Side-chain edits in a nanobody designed against a VRR-NUC domain-containing protein

Target sequence: MTLEQKIQNDIMVAMARHGCTVFRSNAGTVQTKFGTVIKLAPKGWPDITGFRHSDGKIILIEVKNETGKLRKDQIKFQKFIENKPVLYGVCRSVEDAIGLIESN

Starting nanobody (VHH) sequence: QVQLQESGGGLVQAGDSLRLSCAASGRTSNIFAMGWFRQAPGKEREFVAASIFRNFYADSVKGRFTISRNNAKNTVYLQMNSLKPEDTAVYYCVASVLYDMRGPYDEEYYNYWGQGTQVTVSS

In silico complex, binder last:
């Protein structure tokens, strides 16, 4: 398990304990053994998707380690989402994620 | 969408204090971070301070500068004490709509920039 995967797991546990329902989200496409293409979330979609129970706000969390930066497709996603009424953030710890949902 | 207006710059002597203000207008409900960059003549812009729900400072200003924020007025302040000639620069108010606790130091993190206010510190 990578450091980012551990951070992501810890964030998901914390979100569930703080009045949210969240799940892991995968972006892009996969191809089945039979050649079928399955389209997942759009490129740049964050690692964690869910909602806050108190008001129904969508939660979108991009997980990075301490030094990680957004990739090009993630930057494009961020610019697309920045004016939408959702909770979007780059979170590098459980503290970051709790701050996102409690400070907004 | 967001406009930033700086005020409070001027000419002062070394050792003096100044307080910069920056008011945000427009679509301000999305602002996560407000802060300050500065650019001295012939130098690259550099981070000075930022406020989210905690404060961040460049090492060169720690202990001398204090950032504060009034969210009800969408205004950020920079109290600059013990000013030095090296603090002479154009000071830019900045704002970001991106939540990232590492991002405040990086120019590219900030979506909105003011026009700048001149601070000149004479010896």

The site comprised the target's Leu87–Cys91 strand and neighbouring helices and loops. From the binder's CDR3, Tyr99 lay against target Gly89, Asp96, Gly99 and Leu100, and Asp100 formed a salt bridge with target Arg92. Binder Phe32 (CDR1) and Phe53 (CDR2) met target Asn104 and Ser103, respectively. Numbering runs sequentially along each chain, without an antibody scheme. All structures and outcomes were computed rather than measured. Each variant edited the binder and was compared with the current lead, initially the starting design.

1. Changing phenylalanine 53 to tyrosine and asparagine 111 to leucine seemed to hurt predicted binding. Phe53 had rested on target Ser103, while Asn111 in CDR3 grazed target Glu82. The variant could not be placed reliably, leaving the cause unclear.

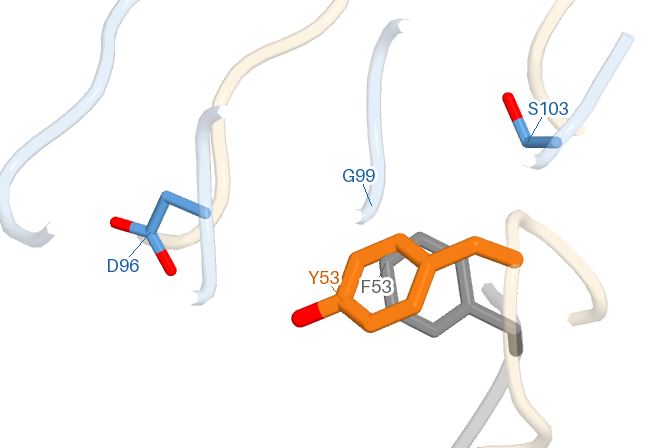
Phenylalanine 53 to tyrosine near target Asp96, Gly99 and Ser103, with old side chains gray, new ones orange and target residues blue. Here and below, any dashes link polar atoms that lie close in one sampled model; the text follows the consensus of the predictions, so the two can differ.

2. For this binder, phenylalanine 32 to valine, tyrosine 99 to arginine and arginine 102 to valine hindered modelled binding. No dependable pose emerged. Tyr99 had combined ring packing with hydrogen bonds to the backbone of target Asp96 and Leu100, a role that flexible, charged arginine probably filled poorly.

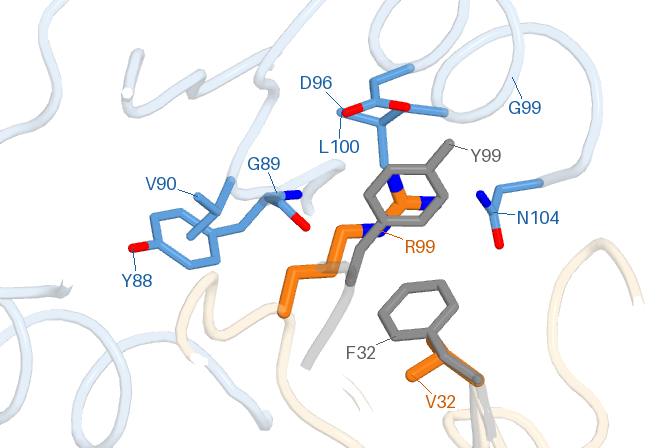
Tyrosine 99 to arginine and phenylalanine 32 to valine, overlaid on the earlier pose, near target Gly89, Leu100 and Asn104.

3. With phenylalanine 32 to isoleucine and asparagine 111 to threonine, predicted affinity fell. The binder's position became uncertain. Losing the ring against target Asn104 may have mattered, although neither edit was isolated.

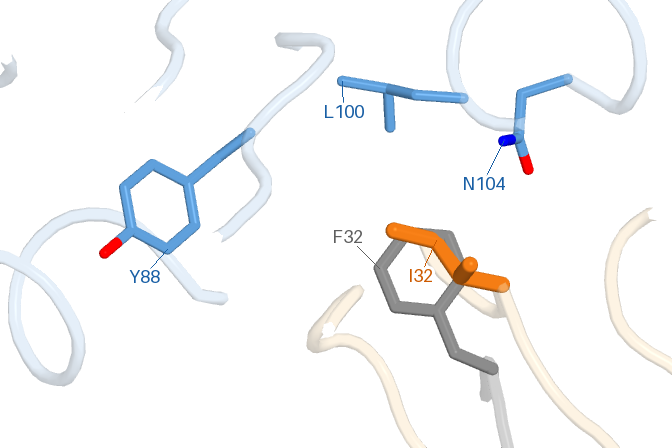
Phenylalanine 32 to isoleucine near target Tyr88, Leu100 and Asn104.

4. Phenylalanine 53 to glycine and arginine 102 to lysine gave a far better predicted binder, which became the current lead. Gly53 gave up the packing on target Ser103. Arg102 had sat close to the like charges of target Lys69 and Arg92; Lys102, though also positive, lay against Arg92 without that close approach. Reduced repulsion, or room to settle once the ring was gone, could explain the gain.

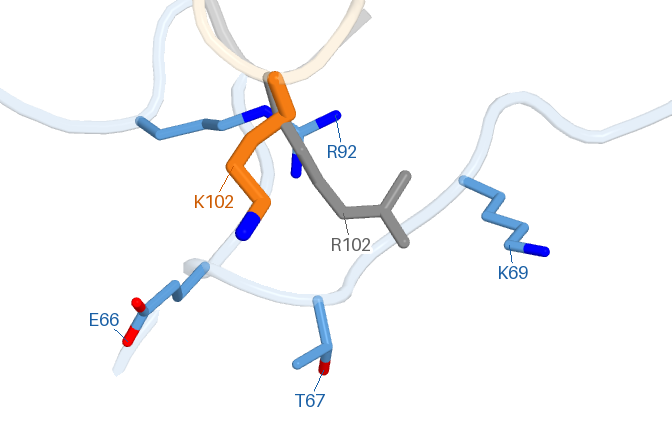
Arginine 102 to lysine near target Glu66, Lys69 and Arg92.

5. Modelling tyrosine 99 to phenylalanine with aspartate 100 to methionine suggested much poorer binding. No reliable complex formed. The edits removed the hydroxyl suited to bonding with the target backbone and the negative charge paired with target Arg92.

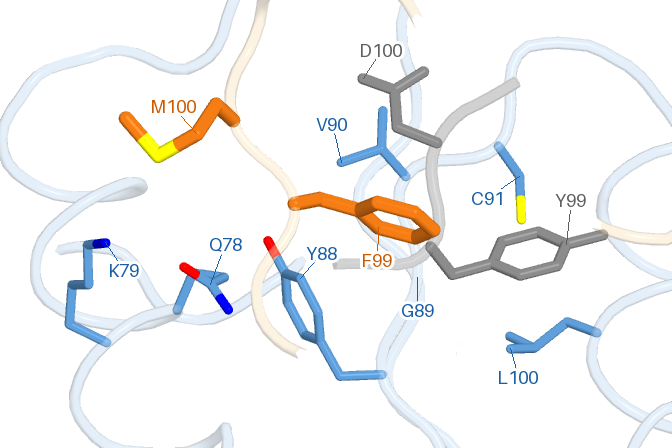
Tyrosine 99 to phenylalanine and aspartate 100 to methionine, overlaid on the earlier pose, near target Gly89, Val90 and Leu100.

6. Changing phenylalanine 32 to threonine, valine 97 to asparagine and leucine 98 to phenylalanine seemed to hurt predicted binding greatly. Asn97 stayed against target Glu82, and Phe98 added target Val90 to leucine's contacts with Gln78 and Tyr88. However, Phe32 had covered target Leu100 and Asn104, whereas the small Thr32 only brushed Asn104, a plausible source of the loss.

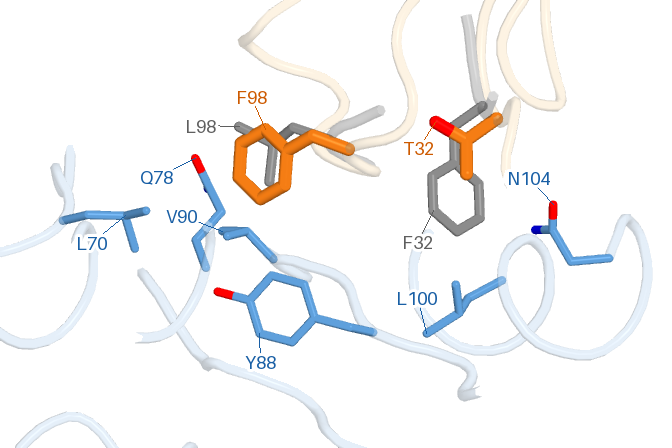
Leucine 98 to phenylalanine and phenylalanine 32 to threonine near target Gln78, Tyr88, Leu100 and Asn104.

7. Leucine 98 to aspartate, tyrosine 99 to leucine and aspartate 100 to tryptophan severely hindered modelled binding. The pose was unresolved. The edits replaced the CDR3 side chains lying along target Tyr88–Val90 and removed the charge facing target Arg92.

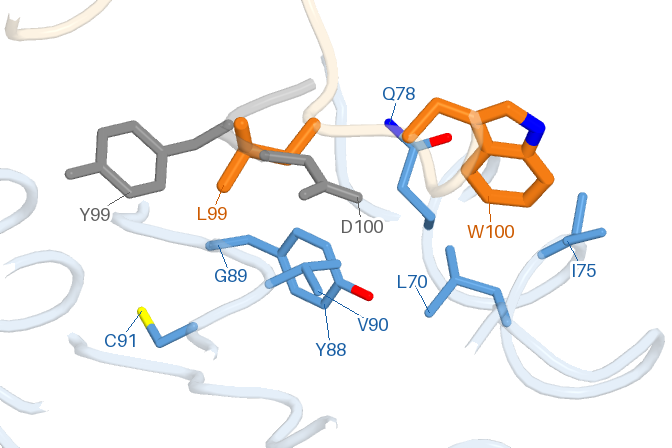
Tyrosine 99 to leucine and aspartate 100 to tryptophan, overlaid on the earlier pose, near target Gln78, Tyr88 and Val90.

8. With tyrosine 99 to arginine and methionine 101 to histidine, predicted affinity dropped sharply. Met101 had rested on target Asp96, but the new contacts could not be established. As in variant 2, arginine may have been a poor substitute for a ring beside hydrophobic target Leu100.

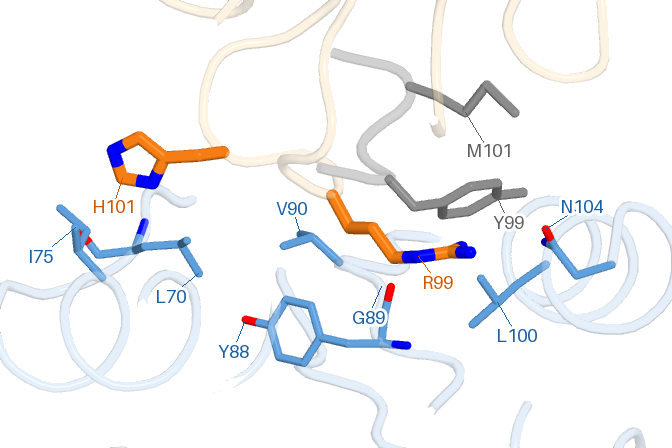
Tyrosine 99 to arginine and methionine 101 to histidine, overlaid on the earlier pose, near target Tyr88, Val90 and Leu100.

9. Aspartate 100 to asparagine and lysine 102 to leucine gave a far worse predicted binder. Its placement was unreliable. Both original residues had contacted target Arg92, and asparagine, although shaped like aspartate, lacked the charge for a salt bridge.

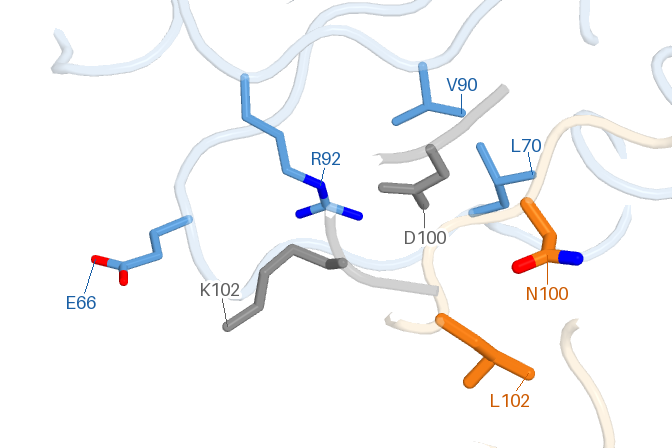
Aspartate 100 to asparagine and lysine 102 to leucine, overlaid on the earlier pose, near target Glu66, Val90 and Arg92.

10. Modelling asparagine 30 to serine, leucine 98 to phenylalanine and lysine 102 to leucine suggested much poorer binding. No trustworthy pose resulted. Asn30 in CDR1 had hydrogen-bonded to the backbone of target Glu82, which the shorter serine might not reach. The other edits had each appeared in an earlier losing variant.

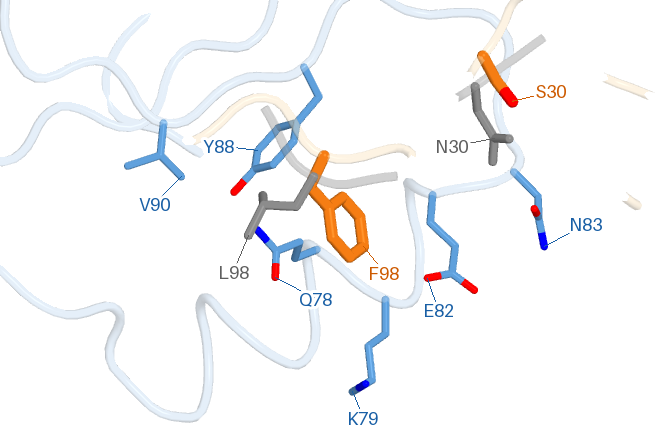
Leucine 98 to phenylalanine and asparagine 30 to serine near target Gln78, Glu82 and Tyr88.

11. Changing arginine 54 to glutamate and tyrosine 99 to lysine seemed to hurt predicted binding badly. The binder found no settled position. Arg54 in CDR2 had lightly touched target Glu95, which glutamate could repel, and lysine lacked the ring of Tyr99.

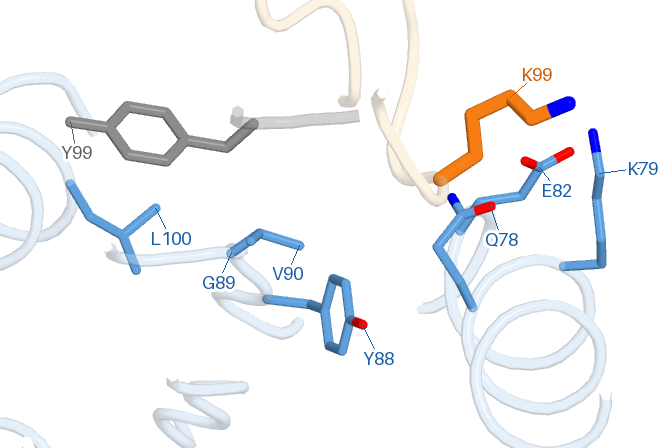
Tyrosine 99 to lysine, overlaid on the earlier pose, near target Tyr88, Val90 and Leu100.

12. Arginine 54 to valine, tyrosine 99 to phenylalanine and lysine 102 to valine strongly hindered modelled binding. The complex was again uncertain. The loss of polar groups facing the target's Glu95, Asp96 and Leu100 backbone, and Arg92 may have contributed jointly.

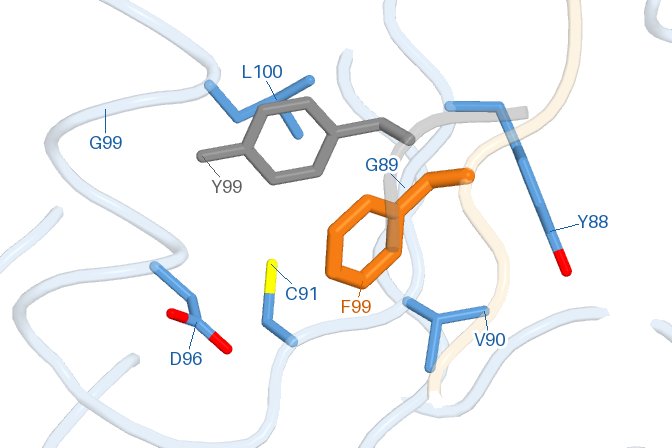
Tyrosine 99 to phenylalanine, overlaid on the earlier pose, near target Asp96, Gly99 and Leu100.

13. With phenylalanine 32 to tyrosine, leucine 98 to arginine and glycine 103 to lysine, predicted affinity rose, and this variant became the current lead. Tyr32 lay against target Leu87, Leu100 and Ser103 and added a hydrogen bond to the Tyr88 backbone. Arg98 kept target Gln78 and traded packing on Tyr88 for a salt bridge with Glu82. Binder Lys103, like the glycine, made no lasting contact, while Tyr99 newly reached target Cys91. The added polar pairings probably helped.

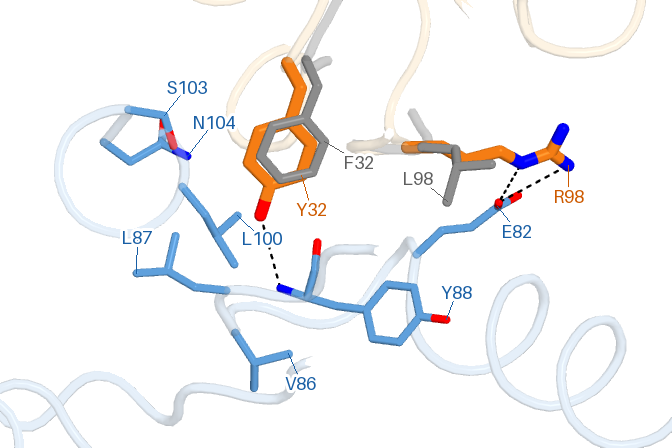
Phenylalanine 32 to tyrosine and leucine 98 to arginine near target Glu82, Leu87, Tyr88 and Leu100.

14. Arginine 98 to aspartate, tyrosine 99 to glycine and aspartate 100 to glutamate gave a far worse predicted binder. No credible pose remained. Aspartate would repel target Glu82 where arginine had paired with it, and glycine left no side chain to cover target Leu100.

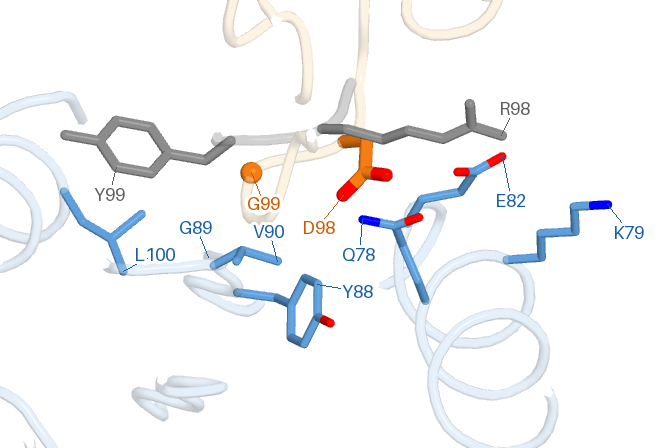
Tyrosine 99 to glycine and arginine 98 to aspartate, overlaid on the earlier pose, near target Glu82, Val90 and Leu100.

15. Modelling tyrosine 32 to phenylalanine with tyrosine 99 to phenylalanine suggested poorer binding. The rings kept their packing, and residue 99 kept its main-chain hydrogen bond with target Val90. Residue 32 lost its bond to the target backbone at Tyr88, and residue 99 those at Asp96 and Leu100. Since only hydroxyls were removed, at least one of them appeared to matter.

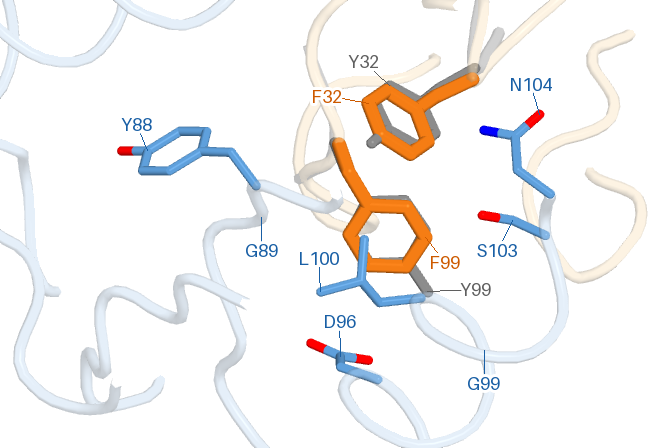
Tyrosines 99 and 32 to phenylalanine near target Tyr88, Asp96 and Leu100.

16. Changing tyrosine 32 to glutamine, tyrosine 99 to tryptophan and lysine 103 to tryptophan seemed to hurt predicted binding. Gln32 hydrogen-bonded to target Asn104 but lost the ring's packing and the Tyr88 bond. Trp99 still bonded to the target backbone at Val90 and Asp96, but not at Leu100, and Trp103 merely grazed target Arg92. The new contacts apparently fell short of replacing the old.

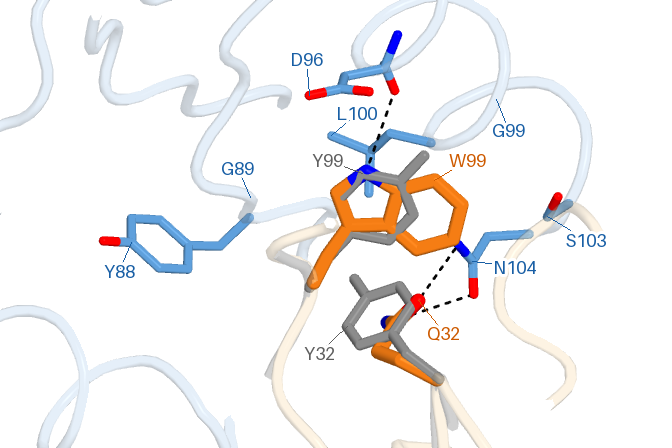
Tyrosine 99 to tryptophan and tyrosine 32 to glutamine near target Tyr88, Asp96, Leu100 and Asn104.

17. Asparagine 55 to threonine, proline 104 to alanine and aspartate 106 to glutamate helped modelled binding, and the variant became the current lead. None of these CDR2 and CDR3 positions steadily touched the target before or after, so their contacts did not explain the gain. Elsewhere, binder Tyr32 shifted from target Ser103 to Asn104, and framework Asn71 gained a hydrogen bond to the Ser103 backbone.

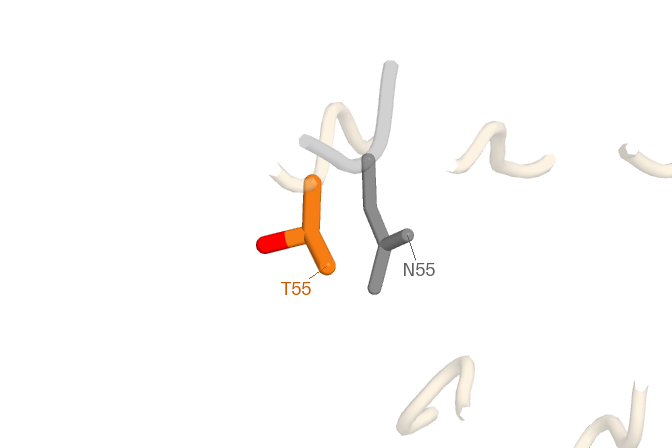
Asparagine 55 to threonine, with no target residue close enough to be drawn.

Variant 17 was the best overall, combining the edits of variants 4, 13 and 17. Its interface was confidently modelled, and its predicted binding far exceeded that of the starting design.

Final sequence: QVQLQESGGGLVQAGDSLRLSCAASGRTSNIYAMGWFRQAPGKEREFVAASIGRTFYADSVKGRFTISRNNAKNTVYLQMNSLKPEDTAVYYCVASVRYDMKKAYEEEYYNYWGQGTQVTVSS

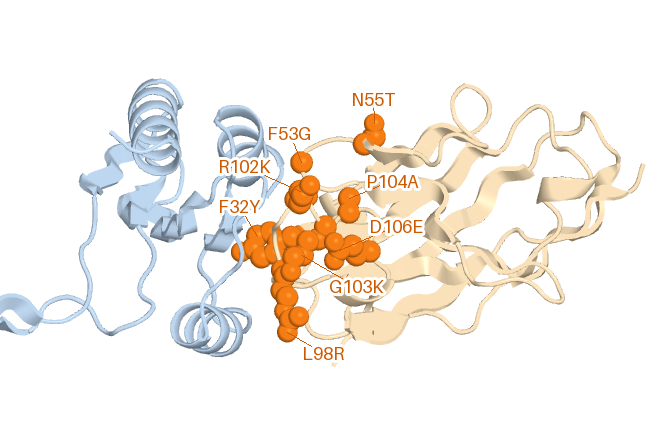
The final complex, with the target pale blue, the binder pale orange and side chains differing from the start as orange spheres.

Overall, the predictions favored binder tyrosines at 32 and 99, with rings against target Leu100 and its neighbours and hydroxyls available to the target backbone. Residue 99 also paired its main chain with target Val90. Around this core they favored complementary charges: in the final model, binder Arg54, Arg98, Asp100 and Lys102 paired with target Glu95, Glu82, Arg92 and Glu66, respectively. The favored design also had a small residue at 53 and kept Asn30 bonded to the target Glu82 backbone. Although edits were never tested singly, the predictions argued against replacing Tyr99 or Asp100, non-aromatic residues at 32, aliphatic residues at 102, and acidic residues facing target Glu82 or Glu95.